# Shaping a minibinder against nicotinamide-nucleotide adenylyltransferase

A phenylalanine on one of the target's helices, ringed by nonpolar binder side chains, is the landmark of this site. The target is nicotinamide-nucleotide adenylyltransferase from TACK group archaea, and the binder has 64 residues. All structures and outcomes here are computed, and none rests on a binding measurement.

Target sequence: MDSDLSIGNIRRAVLIGRFQPFHLGHLSAVKEILSEFDEAIIVIGSSQFSHTFDNPFTAGERIEMIRLALAEDGQDLSRIITVTIPDIGEHPLWVARLKSMCPRFDVAYSNNPFVRLLLEEQNVKTREAQLYAREELNATKIRTLMAEGGDWRRYVPKSVGDYIEIIGGVDRVRIARGSATSVLLR

Starting binder: MSKKTFAKKFYEAAQEILAENPEVDDETKEALKQAGESLRSGMSDSERAAAKVLMREMMKYFDD

Backbone model:
Amino acid sequence: MDSDLSIGNIRRAVLIGRFQPFHLGHLSAVKEILSEFDEAIIVIGSSQFSHTFDNPFTAGERIEMIRLALAEDGQDLSRIITVTIPDIGEHPLWVARLKSMCPRFDVAYSNNPFVRLLLEEQNVKTREAQLYAREELNATKIRTLMAEGGDWRRYVPKSVGDYIEIIGGVDRVRIARGSATSVLLR
Amino acid sequence: MSKKTFAKKFYEAAQEILAENPEVDDETKEALKQAGESLRSGMSDSERAAAKVLMREMMKYFDD
Repeated sequence: MDSDLSIGNIRRAVLIGRFQPFHLGHLSAVKEILSEFDEAIIVIGSSQFSHTFDNPFTAGERIEMIRLALAEDGQDLSRIITVTIPDIGEHPLWVARLKSMCPRFDVAYSNNPFVRLLLEEQNVKTREAQLYAREELNATKIRTLMAEGGDWRRYVPKSVGDYIEIIGGVDRVRIARGSATSVLLR
Repeated sequence: MSKKTFAKKFYEAAQEILAENPEVDDETKEALKQAGESLRSGMSDSERAAAKVLMREMMKYFDD
């Protein structure tokens, strides 16, 4: 009884990602989870990094983006749990850390097949989110568009786009990408 | 998970990643293919551990 408490019968799914930034594909995945489960645990990986091209936003900024987007979509934020996990150099410990930092959950969503394989080897049930089948929507393309002055806002929720501009995020991404050419600034 | 099942899943995962990430360089593509073939042909525990290290490296190229 104590290892599988049926009190409340709360069903939870995990969504694993870096959310750099949180985009429409991520929003669709959270909505898919909330359509089937009582609560969603959003696990923010690489939480210790910021101000680089690959990881421009802090964990706190990524949490803000998630909450703004879900509130804008009309979701009940009391159903959302956020957990941050820093990169850990020993990959066998990564799944153990995930299990340790999260409340009990029934399934983990990832559209990265290596993430799913690592989880399944440690007896975590996995699924894919359907929206990730839209192959053009990914965070690297969004960050590249930010750096190049392209139309990145079409790929993120309006509230996330507004937030990124308010915090100076576009300039942050552009500067981070171009830092190798900073010879001109000497 | 059995070695045969792991090898099959690893190979399928590698193919999916490469199809979705065409920018992965040729050296990395070849390493993924060789690791999958080694697993399929009945590899040792140390070779399985090396495949897991490669998987961790590839996680840094995955954009979720």

The phenylalanine is target F114. Binder helices 1 and 3 gather around it and nearby L117, with salt bridges to target R116, E120 and E121 alongside. Each candidate mutates the baseline, the best binder so far, and is compared with it.

## 1. M55A

Binder M55, in helix 3, lies against target F114, L117 and L118. With alanine here, the candidate outperforms in silico and becomes the baseline. A55 retains F114 and L118, while binder M59 gains contact with target V115 and a backbone hydrogen bond to N112. Binder R56 loses a hydrogen bond to target G89, but the smaller residue may let the helix settle better overall.

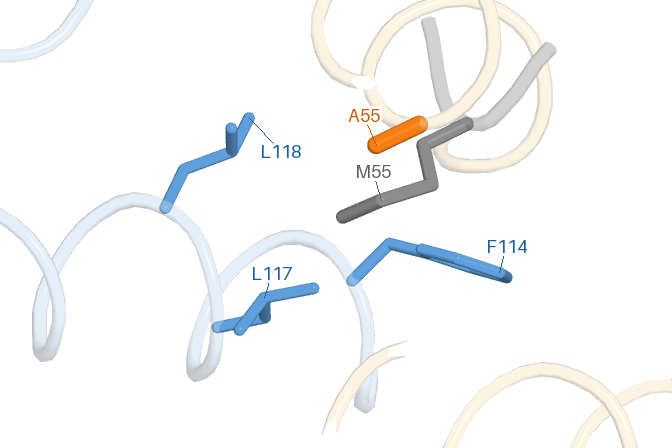
M55A beside target F114, L117 and L118, with the old side chain gray, the new one orange and target residues blue. Dashes in these pictures mark polar contacts in a single prediction; the description keeps to bonds found in a majority of the models.

## 2. A14T

In helix 1, A14 only grazes target F114. The predicted effect of threonine is positive, and the mutation is kept. T14 is just as marginal, so the contacts do not explain the gain.

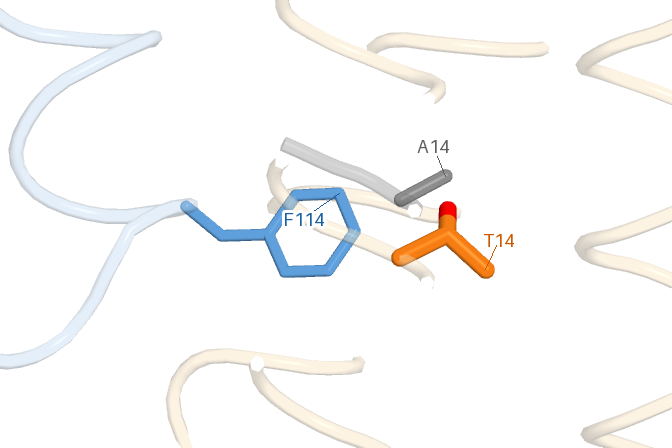
A14T beside target F114.

## 3. F62Y

F62, in helix 3, currently rests on target G17, N112 and V115. Adding a hydroxyl leaves predicted binding about the same, and the baseline stands. Y62 retains only N112, suggesting that the other contacts contribute little.

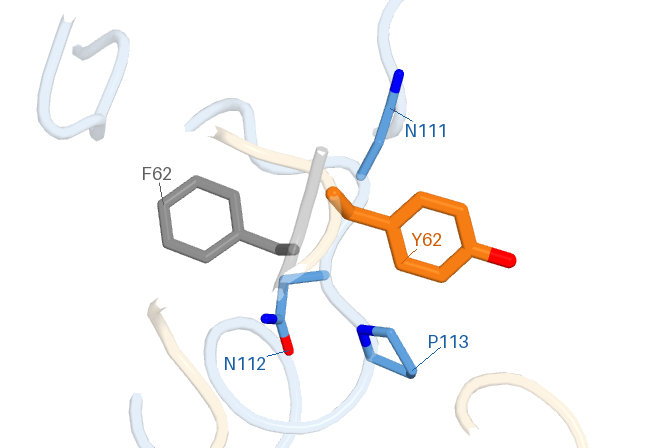
F62Y with target N111, N112 and P113, the old binder superimposed on the new pose.

## 4. I17L

I17, in helix 1, covers target P113 and F114. Its isomer leucine performs comparably in silico and is not adopted. L17 keeps only F114, which may be nonpolar contact enough.

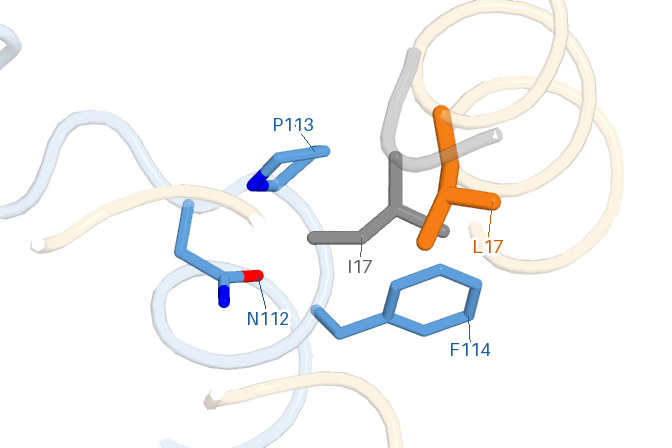
I17L near target N112, P113 and F114.

## 5. R56Y

From helix 3, R56 hydrogen-bonds to the backbone of target I88 and G89 in the current baseline. The tyrosine candidate is predicted to bind more tightly and is carried forward. Y56 lies against target H91 and W94, although binder F62 loosens from N112. Packing among aromatic rings probably suits this patch better than a flexible, charged chain does.

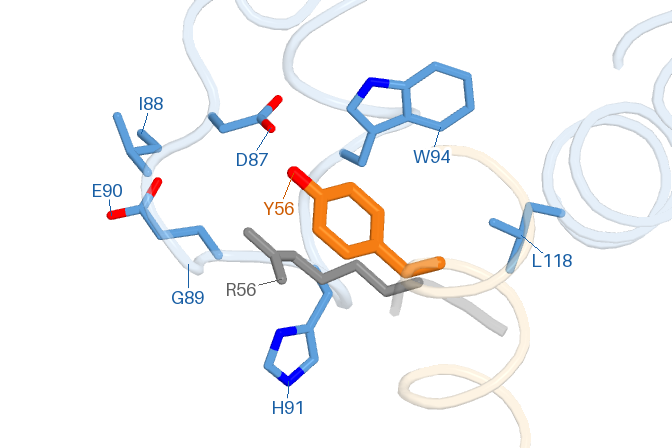
R56Y with target I88, G89, H91 and W94.

## 6. D63T

D63, in the binder's tail, brushes target R18 and N112. Threonine has a neutral predicted effect, so aspartate stays. T63 meets target G17, apparently too small a gain to matter in this setting.

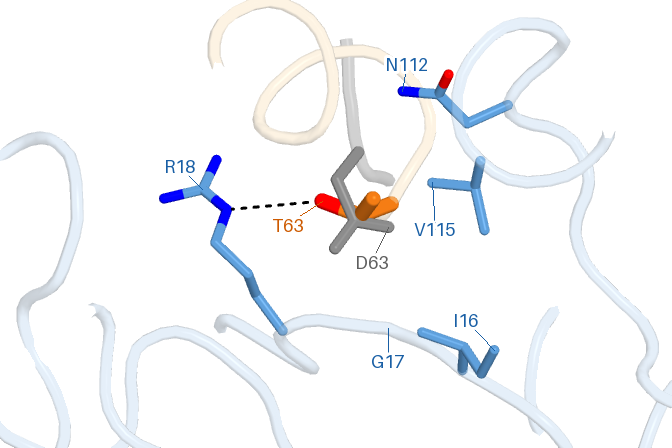
D63T among target G17, R18 and N112.

## 7. F62Y

With Y56 in place, binder F62 only skims target N112. Tyrosine again matches the baseline in silico and is set aside. Y62 is equally peripheral, and its hydroxyl seems to find no useful partner.

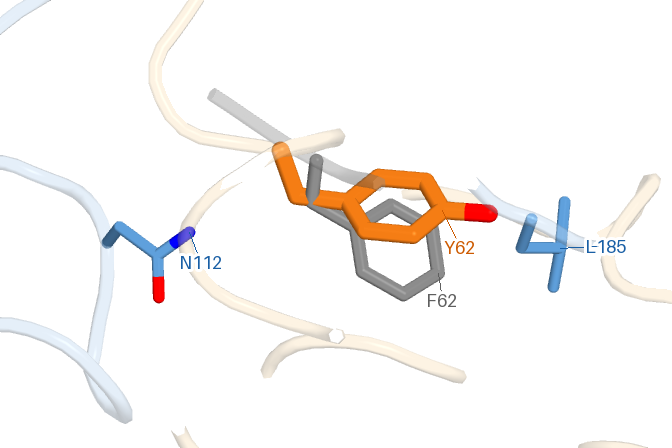
F62Y with target N112 and L185.

## 8. F10N, E16L, E20Q and R48L

In helix 1, F10 contacts target F114 and L117. E16 touches target P113 and pairs with R116, though near the like-charged E128. Binder E20 and, in helix 3, R48 form salt bridges with target R134 and E121 respectively.

This candidate is predicted to bind far more weakly and is discarded. N10 retains only L117, L16 scarcely reaches P113, and Q20 and L48 have no stable partners. Binder L32 also leaves F114, while F62 gains contacts. Uncovering F114 and removing salt bridges plausibly both hurt, but their shares cannot be separated.

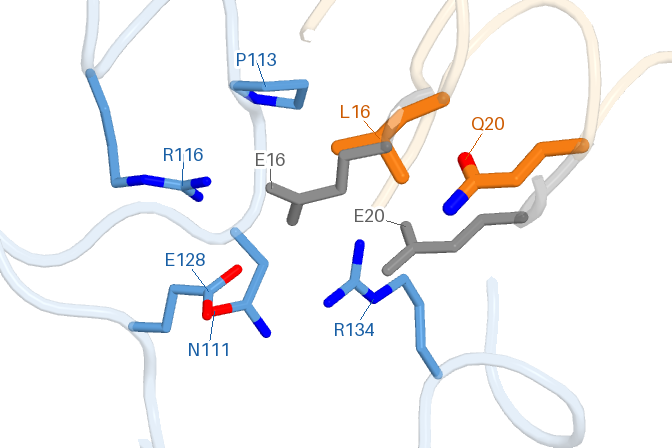
E16L and E20Q with target N111, P113, R116, E128 and R134.

## 9. A49E

A49, in helix 3, has no lasting contact with the target. Predicted binding hardly changes with glutamate, and the baseline is retained. E49 just reaches target P92, probably too far toward the rim to count.

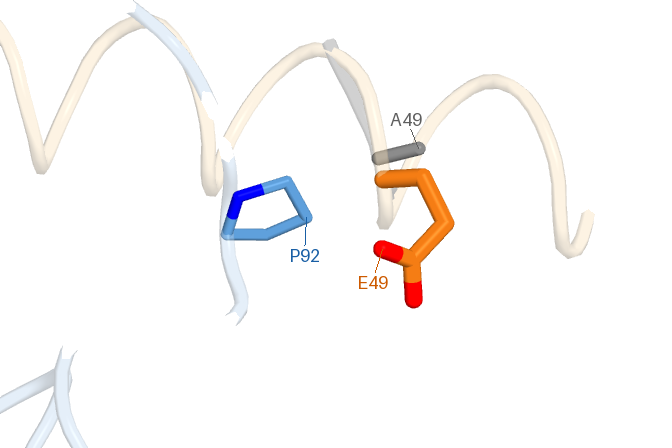
A49E beside target P92.

## 10. F10V

The ring of binder F10 spans target F114 and L117. Valine underperforms in silico, so phenylalanine remains. V10 makes only faint contact with either, and binder M1, K9 and A13 lose their interactions with target L117, E120 and P113 respectively, despite gains at binder F6 and F62. Nonpolar character alone seems insufficient: helix 1 probably needs the ring's reach to sit well.

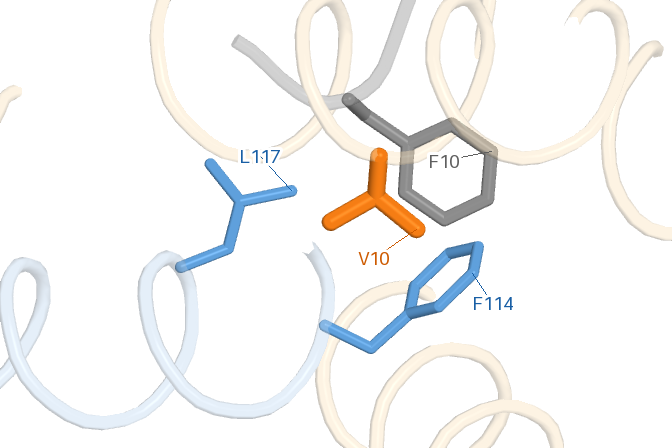
F10V facing target F114 and L117.

## 11. E20D

Binder E20 pairs with target R134. Shortening it to aspartate makes no appreciable difference in silico, and the mutation is dropped. D20 touches R134 without a salt bridge, suggesting that this ion pair is dispensable.

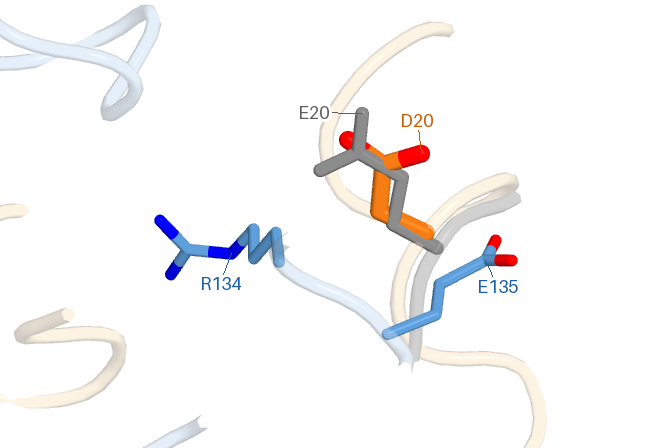
E20D near target R134 and E135.

## 12. D64N

The binder's terminal D64 hydrogen-bonds through its backbone to target H23 and H26, lies against N138 and A139, and bonds to the A139 backbone. Asparagine is predicted to bind about as well and is not kept. N64 preserves the histidine bonds and meets A139 backbone to backbone, so the main chain may matter more than side-chain charge.

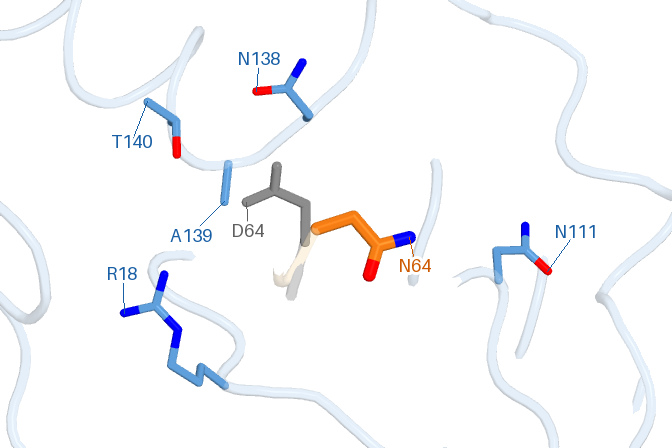
D64N with target R18, N111, N138, A139 and T140.

## 13. V53A

V53, in helix 3, leans on target H91. The predicted effect of alanine is negligible, leaving the baseline unchanged. A53 loses the contact, which evidently adds little, perhaps because binder Y56 already covers H91.

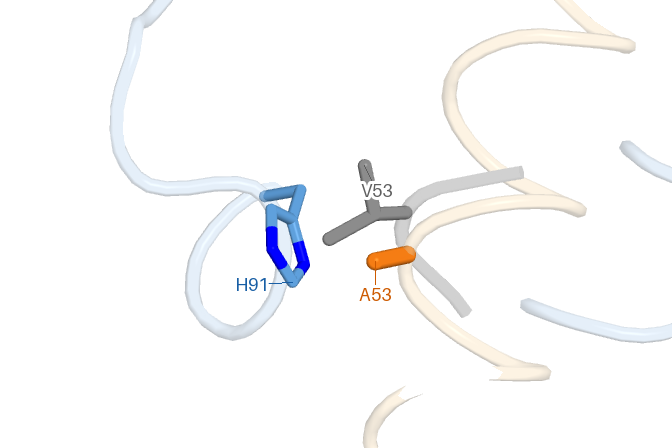
V53A beside target H91.

## 14. D63S

Binder D63 still makes only glancing contact with target R18 and N112. Serine comes out level in silico and is not adopted. S63 contacts R18 and hydrogen-bonds to it through its backbone, and binder D64 gains bonds to target F19 and H23. Binder M1 and L32 lose target L117 and F114 respectively, possibly cancelling the benefit.

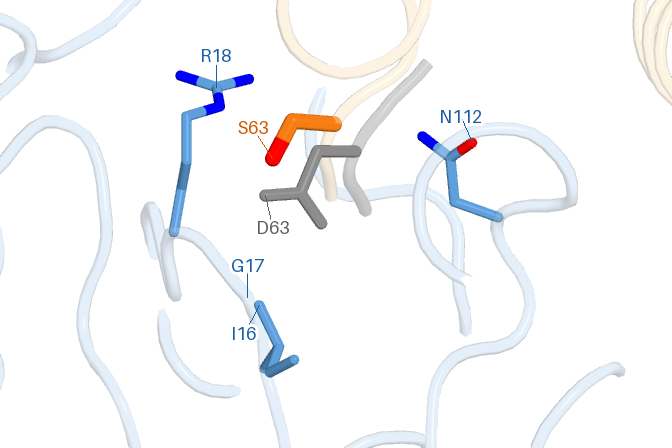
D63S among target I16, G17, R18 and N112.

## 15. I17L, E20Q, V53A and K60L

Binder I17 sits on target P113 and F114, E20 pairs with R134, and V53 touches H91. K60, in helix 3, lightly contacts target R18 and D87.

Together the mutations outperform in silico, and all enter the baseline. L17 and A53 hold their predecessors' contacts, Q20 hydrogen-bonds to the backbone of target N111, and L60 rests against D87. I17L and V53A are neutral alone, which hints at Q20, L60 or a cooperative effect, but no single mutation can be credited.

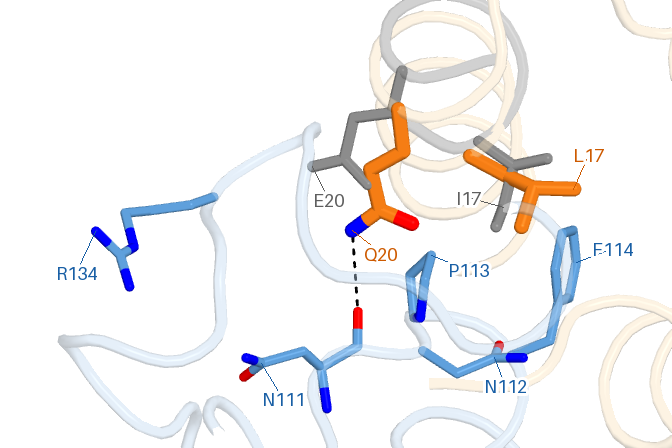
I17L and E20Q with target N111, N112, P113, F114 and R134.

## 16. D63T

In this baseline, binder D63 lies against target R18 and forms salt bridges with R18 and R143. With threonine, the binder is predicted to bind more tightly, and the mutation is kept. T63 gives up those bridges but contacts target G17 and hydrogen-bonds to N112 and, through its backbone, R18. Binder D64 gains backbone bonds with target R18 and F19 and a bond to H23, while F62 loses its backbone bond to N112.

The small polar residue probably lets the tail align with the target loop. Since the same mutation is neutral in candidate 6, its benefit appears to depend on the mutations introduced in candidate 15.

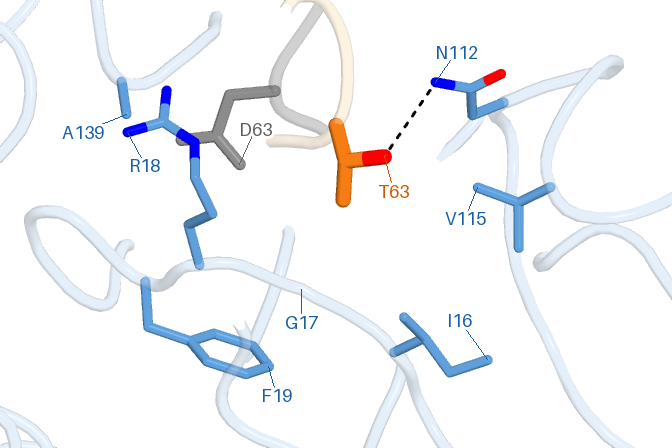
D63T with target G17, R18, F19, N112 and A139.

## What the target favors

Candidate 16 is the best design, carrying A14T, I17L, E20Q, V53A, M55A, R56Y, K60L and D63T. It far outperforms the starting binder in silico, and its interface is predicted with confidence.

Final binder: MSKKTFAKKFYEATQELLAQNPEVDDETKEALKQAGESLRSGMSDSERAAAKALAYEMMLYFTD

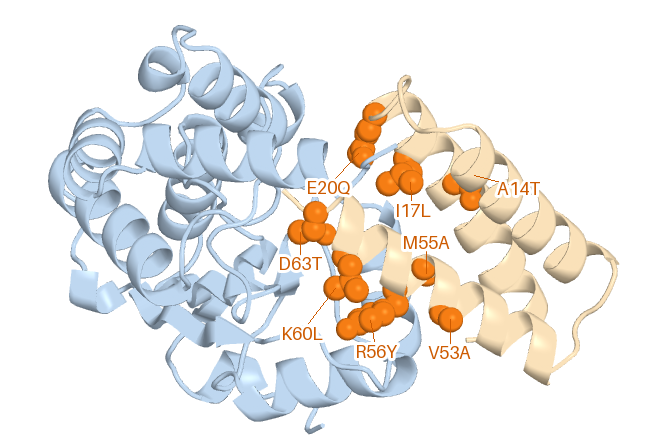
The final complex, with the target pale blue, the binder pale orange and side chains that differ from the start as orange spheres.

The predictions favor a nonpolar core around target P113, F114, L117 and L118. It combines a large ring at binder position 10 and a small residue at 55 with A13, L17, L32, M58 and M59. An aromatic side chain at 56 suits target H91 and W94, and threonine is preferred to alanine at 14 for unclear reasons. Binder K9, E16, R48 and K52 complement the charges of target E120, R116 and E121, although none is tested alone. In the final background, threonine at 63 appears to help the tail hydrogen-bond to the loop around target R18.

The single substitutions tried at binder positions 17, 20, 49, 53, 62 and 64 make little predicted difference. What the predictions disfavor is shrinking F10, especially when a polar replacement comes with loss of the flanking salt bridges.